Design review of an antibody Fv against YabP

The target was the Clostridium sporulation protein YabP.

Target sequence (residues cited without a prefix): MEENITRSEKSELKLEDRRVLTVTGVLEVINFDEEKINLNTILGALQILGECLKINKIDVKDGNVSISGKIKALNYKTHQKKKRKKLSIFKRLQKRD

Starting Fv (heavy chain H:, light chain L:, each numbered sequentially): VH: EVQLVESGGGLVQPKGSLKLSCAASGFTFSDYFFNWVRQAPGKGLEWVARIFMFSGRYVTYYADSVKDRFTISRDDSQSMLYLQMNNLKTEDTAMYYCVRSSGDYWGQGTSVTVSS VL: DIQMTQSPASLSASVGETVTITCRASGNLYWVLAWFQQKQGKSPQLLVYNDNYFTDGVPSRFSGSGSGTQYSLKINSLQPEDFGSYYCQHENSFSWTFGGGTKLEIK

Backbone model:
Amino acid sequence: MEENITRSEKSELKLEDRRVLTVTGVLEVINFDEEKINLNTILGALQILGECLKINKIDVKDGNVSISGKIKALNYKTHQKKKRKKLSIFKRLQKRD
Amino acid sequence: EVQLVESGGGLVQPKGSLKLSCAASGFTFSDYFFNWVRQAPGKGLEWVARIFMFSGRYVTYYADSVKDRFTISRDDSQSMLYLQMNNLKTEDTAMYYCVRSSGDYWGQGTSVTVSS
Amino acid sequence: DIQMTQSPASLSASVGETVTITCRASGNLYWVLAWFQQKQGKSPQLLVYNDNYFTDGVPSRFSGSGSGTQYSLKINSLQPEDFGSYYCQHENSFSWTFGGGTKLEIK
Repeated sequence: MEENITRSEKSELKLEDRRVLTVTGVLEVINFDEEKINLNTILGALQILGECLKINKIDVKDGNVSISGKIKALNYKTHQKKKRKKLSIFKRLQKRD
Repeated sequence: EVQLVESGGGLVQPKGSLKLSCAASGFTFSDYFFNWVRQAPGKGLEWVARIFMFSGRYVTYYADSVKDRFTISRDDSQSMLYLQMNNLKTEDTAMYYCVRSSGDYWGQGTSVTVSS
Repeated sequence: DIQMTQSPASLSASVGETVTITCRASGNLYWVLAWFQQKQGKSPQLLVYNDNYFTDGVPSRFSGSGSGTQYSLKINSLQPEDFGSYYCQHENSFSWTFGGGTKLEIK
């Protein structure tokens, strides 16, 4: 119940040189292309805008997403409901390569 | 000026094969993701396939209606997107569009007719 | 899978009227709804992306609204160049789903 969702969970953003972004606490990759990446996180939906954006990898266990490209904006919608799903799809994509 | 030009459509018999091409110009092709979308005569739009970058590699995904019969591919050195269509069915009859990214540019389409 | 139900399927209206096209999703959406316009004999064109962002050159008489499961595209003071078909579209991480379309005829 509510104890499970509040314990030890954090969502952090680490942005290096506006070229590499690591996001933790990711629940879902909503959609993406080379100019936008929309994520569902435990803190709400997060929109990442930029150029030549790529998702480098996802750590399914911790919900960590690594992104590269020219980062132009980061926008949260704090009213979005949190969900835990769909990251396991990307685990298979990464391992096959 | 961004341009996408499809080619390779035509008349083909059921169970036949056809390869569509999309020539791109006016932008750095390797920086973009692509889709194929089709439209049967007098009908709505139907997404067919997508090719995108994930973890340093191109990954493909397909609508259930074409899975295992169609293959999307690309050649970045030639700025070309392809759709290999195998085991064609009459319901594959449509105009096929090459689509950049989330739909910001569309080609003029190439027509495919599957008929006995 | 999220299903998209678009209404009406067809609509006739006069120049100067205001029309509304509705798209209903079977589940909640975020920044994943787009609207496309397709004029007779032409390729579709993107009007609205990420719910409410309009592409360059779209007249101000077009407006989008909605959230969650229901979205609308409104065209105020309809002009002759606005006729054609309109499609809503849901973009998921791997796939697209289009609504059935609305054919807008101006008379």

All structures and effects on binding were computed, not measured.

1. The bottom line on H:Phe54 to Trp with L:Phe94 to Val was poorer predicted binding. In the parent, both rings lay against helical Phe90 and Leu93, and H:Phe54 also reached Ile55 and Ile58. The mutant could not be placed reliably; enlarging one side chain and shrinking the other may have spoiled this hydrophobic fit.

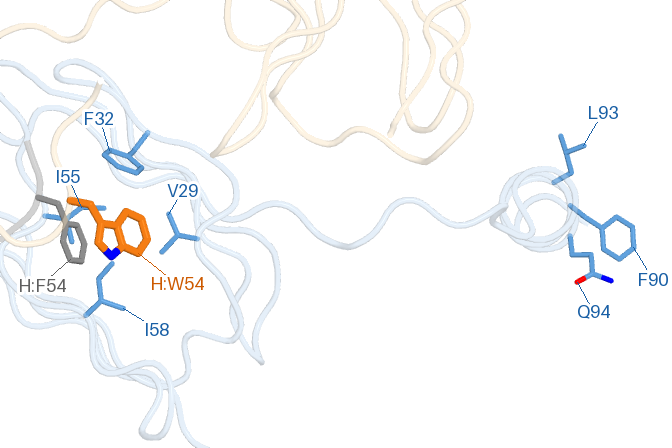
H:Phe54 to Trp, old side chain gray and new orange, with target residues including Ile55, Phe90 and Leu93 in blue. Throughout, dashed lines are the polar contacts of just the one model drawn; the text follows the consensus of the predictions, so the two can differ.

2. H:Asp31 to His with H:Phe52 to Leu probably impaired binding, according to the prediction. H:Asp31 in CDR-H1 had rested on Cys52, and H:Phe52 in CDR-H2 on Phe32. Losing the aromatic pairing was a plausible cost, but no dependable structure emerged.

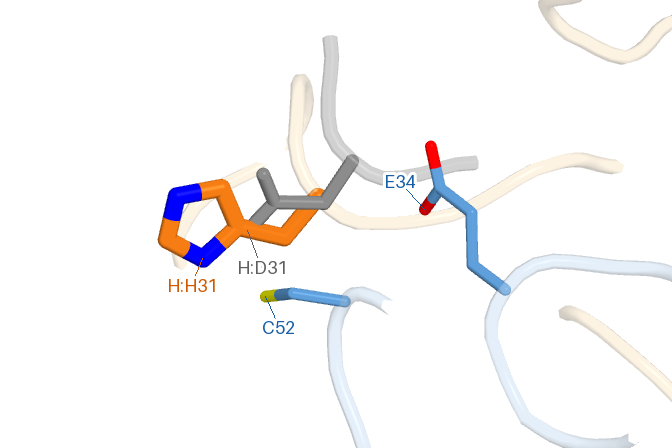
H:Asp31 to His, with the target's Glu34 and Cys52.

3. With H:Phe33 to Ser and L:Asn92 to Ser, the binder was predicted to hold the target more tightly. H:Phe33 had leaned on Phe32 and Asp33, whereas serine hydrogen-bonded to Glu34 through backbone and side chain, perhaps better suiting this acidic patch. L:Asn92 had only grazed Ile30 and Asn31, and its replacement made no lasting contact. Neither change was tested alone, and both entered the parent.

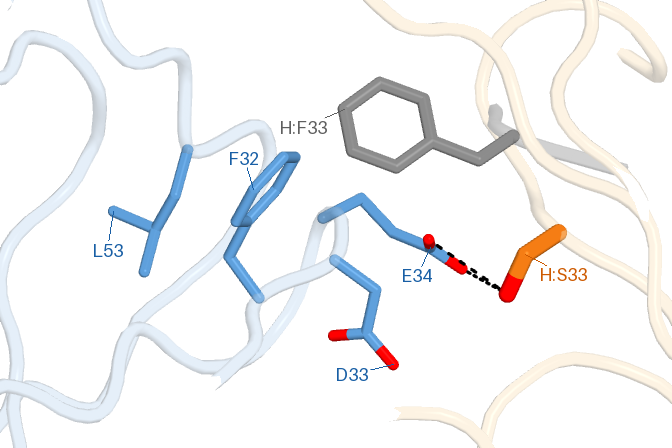
H:Phe33 to Ser, with the target's Phe32, Asp33 and Glu34.

4. The computed consequence of L:Phe94 to Tyr was weakened binding. In the new parent this CDR-L3 ring lay on Asn31 and Phe32. Tyrosine instead packed against and hydrogen-bonded to Arg92, while the binder shifted and H:Arg50 lost its salt bridge to Asp33. The hydroxyl may have drawn the ring toward a polar partner.

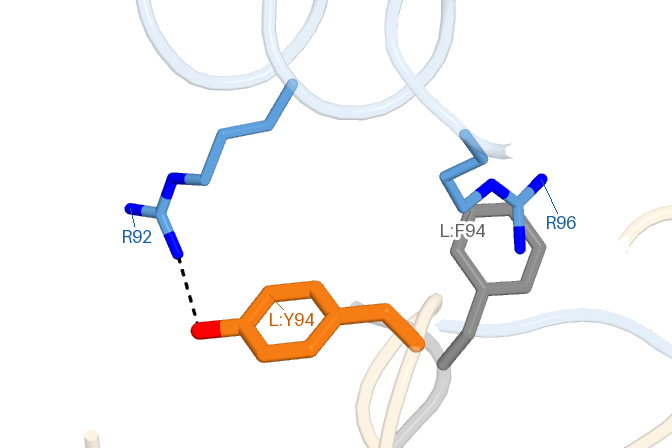
L:Phe94 to Tyr near the target's Arg92 and Arg96, with the parent overlaid on the new pose.

5. Carrying L:Asn50 to Thr and L:Phe94 to His, the binder roughly matched the parent in modelled affinity. L:Thr50 in CDR-L2 traded packing on Leu49 for packing and hydrogen bonding with Gln47, while L:His94 found no stable partner in the shifted complex. A gain may have offset a loss. The parent was retained.

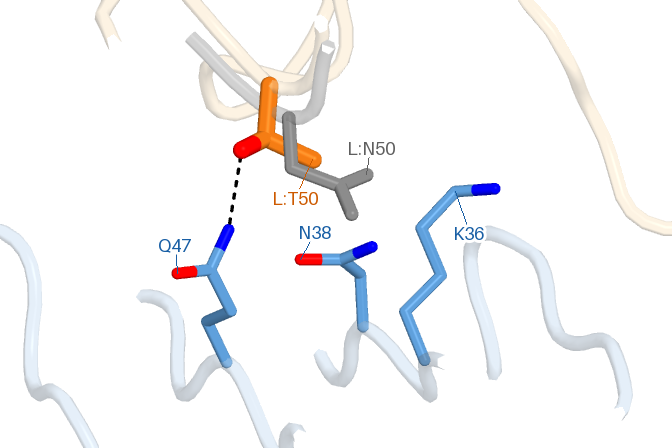
L:Asn50 to Thr near the target's Lys36, Asn38 and Gln47, with the parent overlaid on the new pose.

6. For L:Val32 to Leu with L:Phe94 to Thr, the bottom line was much poorer predicted binding. L:Val32 in CDR-L1 had touched Lys36; leucine lay on Ile30 and Asn38, which neighbouring L:Trp31 relinquished as the binder moved. L:Thr94 kept none of the ring's contacts. Either crowding by leucine or loss of the ring could have been responsible.

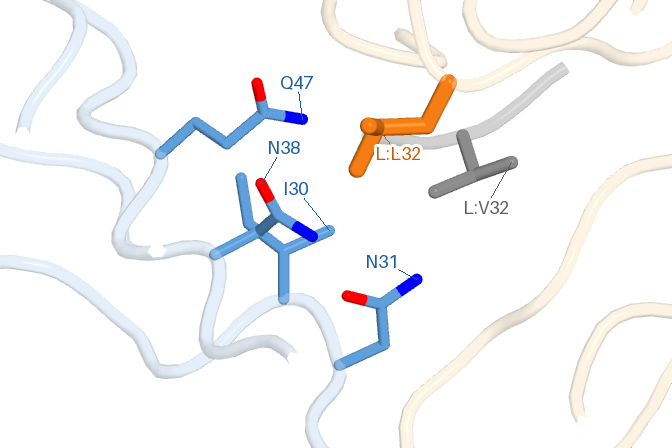
L:Val32 to Leu near the target's Ile30 and Asn38, with the parent overlaid on the new pose.

7. H:Ser101 to Asn with L:Asn50 to Thr was expected to impair binding. In CDR-H3, the serine's hydrogen bond to Glu34 gave way to one from asparagine to Glu35, and the binder repositioned. L:Thr50 again engaged Gln47. Its tolerance in mutant 5 cast suspicion on the longer H:Asn101, without proving the case.

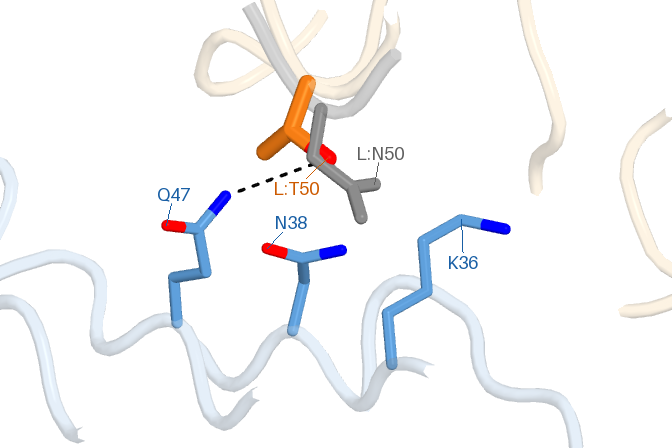
L:Asn50 to Thr beside the target's Asn38 and Gln47, with the parent overlaid on the new pose.

8. With L:Ser93 to Ala, the modelled binder appeared to bind more tightly. A backbone hydrogen bond with Asn31 was replaced by main-chain pairing with Ile30, and alanine packed against Phe32. The binder resettled, giving up the H:Arg50 salt bridge but bringing H:Phe54 onto Ile55 and Ile58. Removing the hydroxyl perhaps let CDR-L3 sit better along the target strand. This mutant became the parent.

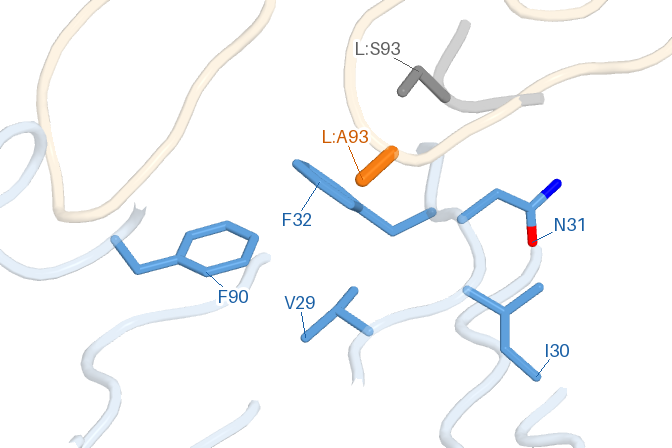
L:Ser93 to Ala, with the target's Ile30, Asn31 and Phe32.

9. The predicted consequence of L:Val32 to Glu with L:Asn50 to Gln was greatly weakened binding. Valine had brushed Ile30, Asn31 and Asn38, whereas glutamate made no persistent contact. L:Gln50 reached Lys36 and Gln47 from a previously idle position, but H:Phe54 and H:Ser55 lost their hold on Ile55, which may have outweighed that gain.

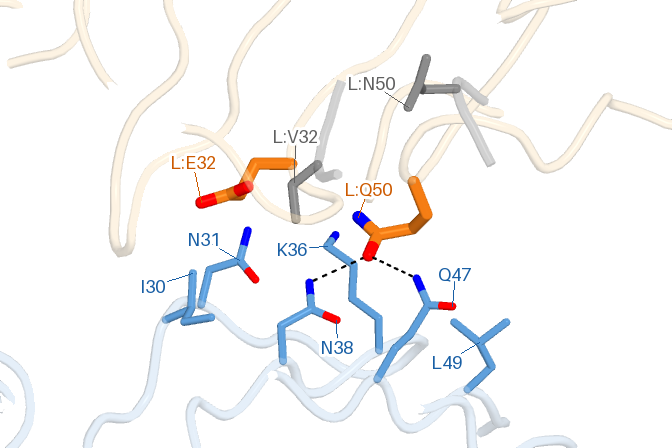
L:Asn50 to Gln and L:Val32 to Glu near the target's Ile30, Lys36 and Gln47, with the parent overlaid on the new pose.

10. Carrying H:Asp31 to Met and L:Val32 to Glu, the binder formed a far weaker computed interaction than the parent. Methionine packed against Cys52, which aspartate had only skimmed. L:Glu32 now touched Lys36 and hydrogen-bonded to Asn38 and Gln47, but the binder moved and H:Phe54 left Ile55 and Phe90. The new polar contacts apparently could not repay the lost hydrophobic packing.

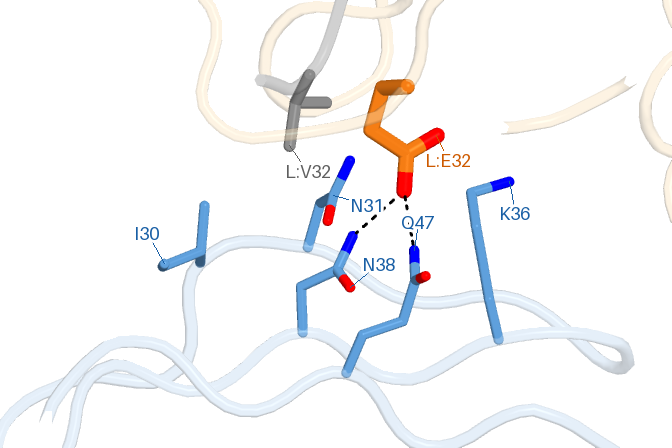
L:Val32 to Glu, with the target's Lys36, Asn38 and Gln47.

11. The bottom line on L:Val32 to Glu alone was much poorer predicted binding. Glutamate hydrogen-bonded to Asn38, the binder shifted, and H:Phe54 again left Ile55. This change was therefore sufficient for a loss like those of mutants 9 and 10. Together with the leucine mutant, it suggested little room for anything longer than valine, with charge a possible added burden.

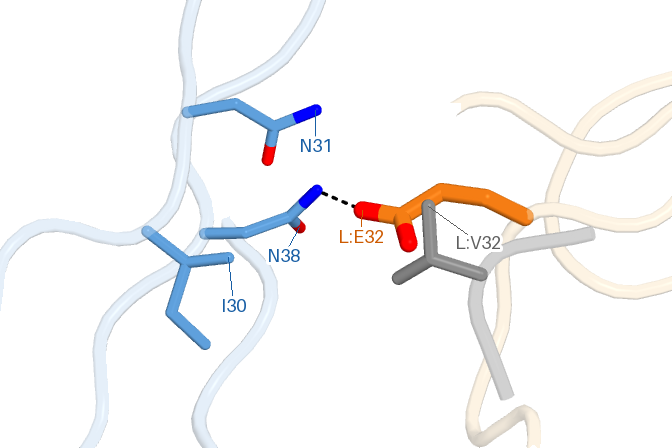
L:Val32 to Glu, with the target's Ile30, Asn31 and Asn38.

12. H:Phe52 to Leu with H:Ser101 to Asp was predicted to impair binding severely. The parent's ring had rested on Phe32, and its serine had hydrogen-bonded to Glu34. The mutant's placement was uncertain, so repulsion between aspartate and Glu34 remained an inference, as did the cost of removing the ring.

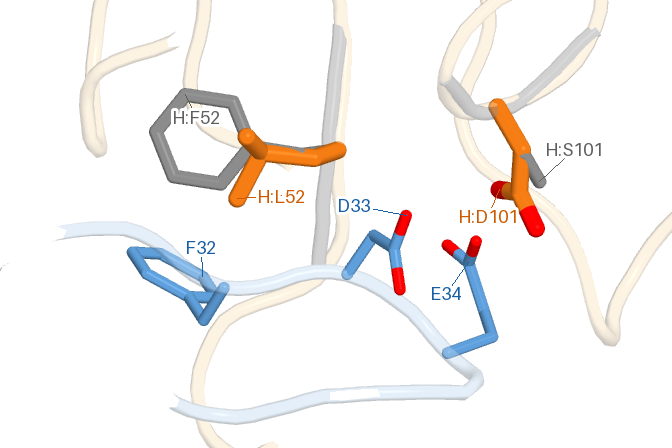
H:Ser101 to Asp and H:Phe52 to Leu near the target's Phe32, Asp33 and Glu34, with the mutant overlaid on the parent's pose.

13. With H:Ser102 to Asp and L:Phe54 to Tyr, the binder was expected to bind far less tightly. H:Ser102 had hydrogen-bonded to Asp33 and Lys36, while L:Phe54 in CDR-L2 had no regular partner. No trustworthy complex resulted, but a negative charge beside Asp33 seemed the likelier cause.

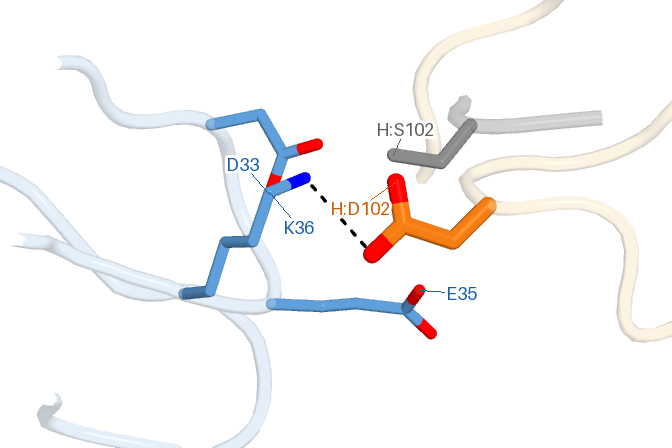
H:Ser102 to Asp, with the target's Asp33, Glu35 and Lys36.

14. The computed consequence of H:Asp31 to Met with L:Asn50 to Gln was strengthened binding. Methionine turned a glancing contact with Cys52 into packing and removed a negative charge near Glu34. Glutamine, longer than the idle asparagine, lay against Lys36 and hydrogen-bonded to Asn38 and Gln47. Their separate contributions were unresolved, though L:Glu32 had probably masked any benefit in mutants 9 and 10. Both changes entered the parent.

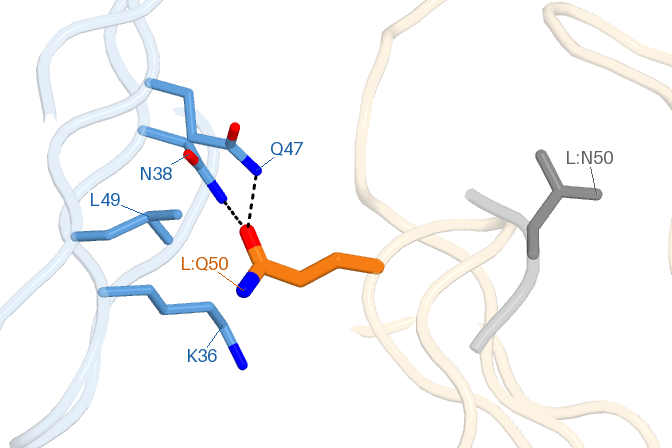
L:Asn50 to Gln near the target's Lys36, Asn38 and Gln47, with the parent overlaid on the new pose.

15. Carrying H:Met53 to Trp, the binder formed a weaker predicted interaction than the parent. This CDR-H2 methionine had lightly touched Phe32 and Lys54. Tryptophan packed against Lys54, while H:Ser101 lost its hydrogen bond to Asp33. These small differences did not clearly explain the result.

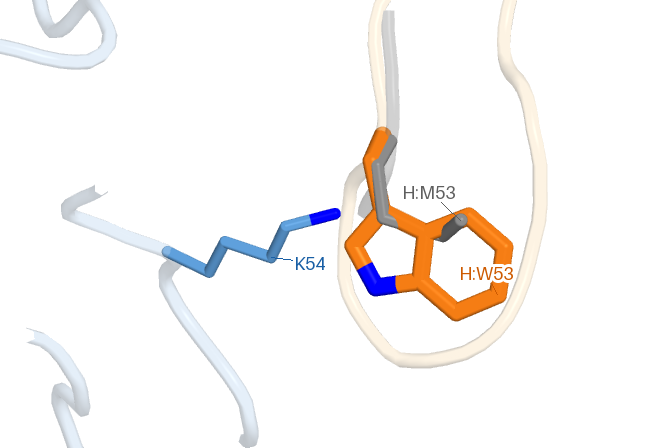
H:Met53 to Trp near the target's Lys54, with the parent overlaid on the new pose.

16. For H:Ser55 to Ala with L:Val32 to Glu, the bottom line was much poorer modelled binding. H:Ser55 had hydrogen-bonded to the backbones of Ile55 and Asn56. Neither new residue held a contact, the binder moved, and H:Phe54 left Ile55 and Ile58. Because L:Glu32 had been so damaging alone, the alanine's share could not be judged.

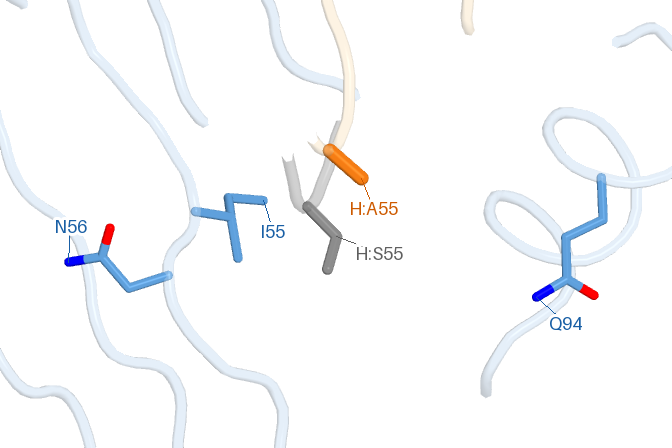
H:Ser55 to Ala, with the target's Ile55, Asn56 and Gln94.

Mutant 14 was the best design, with far better predicted binding than the start and a confidently modelled interface. It carried H:Asp31 to Met, H:Phe33 to Ser, L:Asn50 to Gln, L:Asn92 to Ser and L:Ser93 to Ala.

Final sequence: VH: EVQLVESGGGLVQPKGSLKLSCAASGFTFSMYSFNWVRQAPGKGLEWVARIFMFSGRYVTYYADSVKDRFTISRDDSQSMLYLQMNNLKTEDTAMYYCVRSSGDYWGQGTSVTVSS VL: DIQMTQSPASLSASVGETVTITCRASGNLYWVLAWFQQKQGKSPQLLVYQDNYFTDGVPSRFSGSGSGTQYSLKINSLQPEDFGSYYCQHESAFSWTFGGGTKLEIK

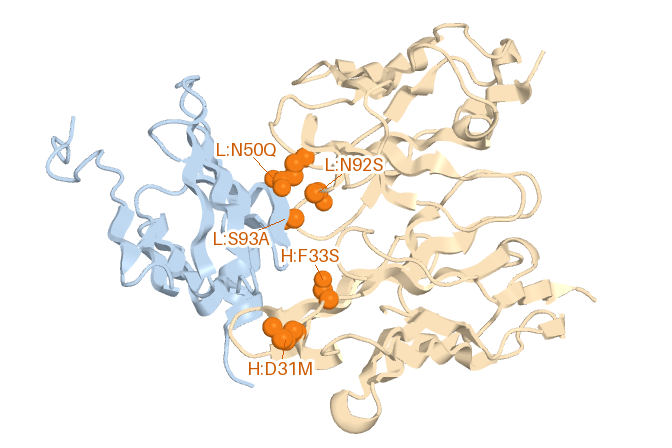
The whole final complex, target pale blue and binder pale orange, with side chains that differ from the start as orange spheres.

The predictions favored keeping the aromatic anchors: H:Phe54 among Ile55, Ile58, Phe90 and Leu93, L:Phe94 on Ile89, Phe90 and Leu93, and H:Phe52 on Phe32. L:Trp31, never varied, covered the strands around Ile30 and Gln47. Along Asp33, Glu34 and Lys36, they favored small, neutral hydrogen-bonding residues, namely H:Ser33, H:Ser101 and H:Ser102. Main-chain pairing came from H:Ser55 and from L:Ala93, the only improvement isolated as a single change. H:Met31 against Cys52 and L:Gln50 reaching Asn38 and Gln47 were favored as a pair.

The predictions argued most clearly against replacing compact L:Val32 with glutamate. They also disfavored tyrosine for L:Phe94, tryptophan for H:Met53 and, on the evidence of paired changes, aspartate for either CDR-H3 serine. A new hydrogen bond was not enough to improve predicted binding when H:Phe54 lost its hydrophobic packing in exchange.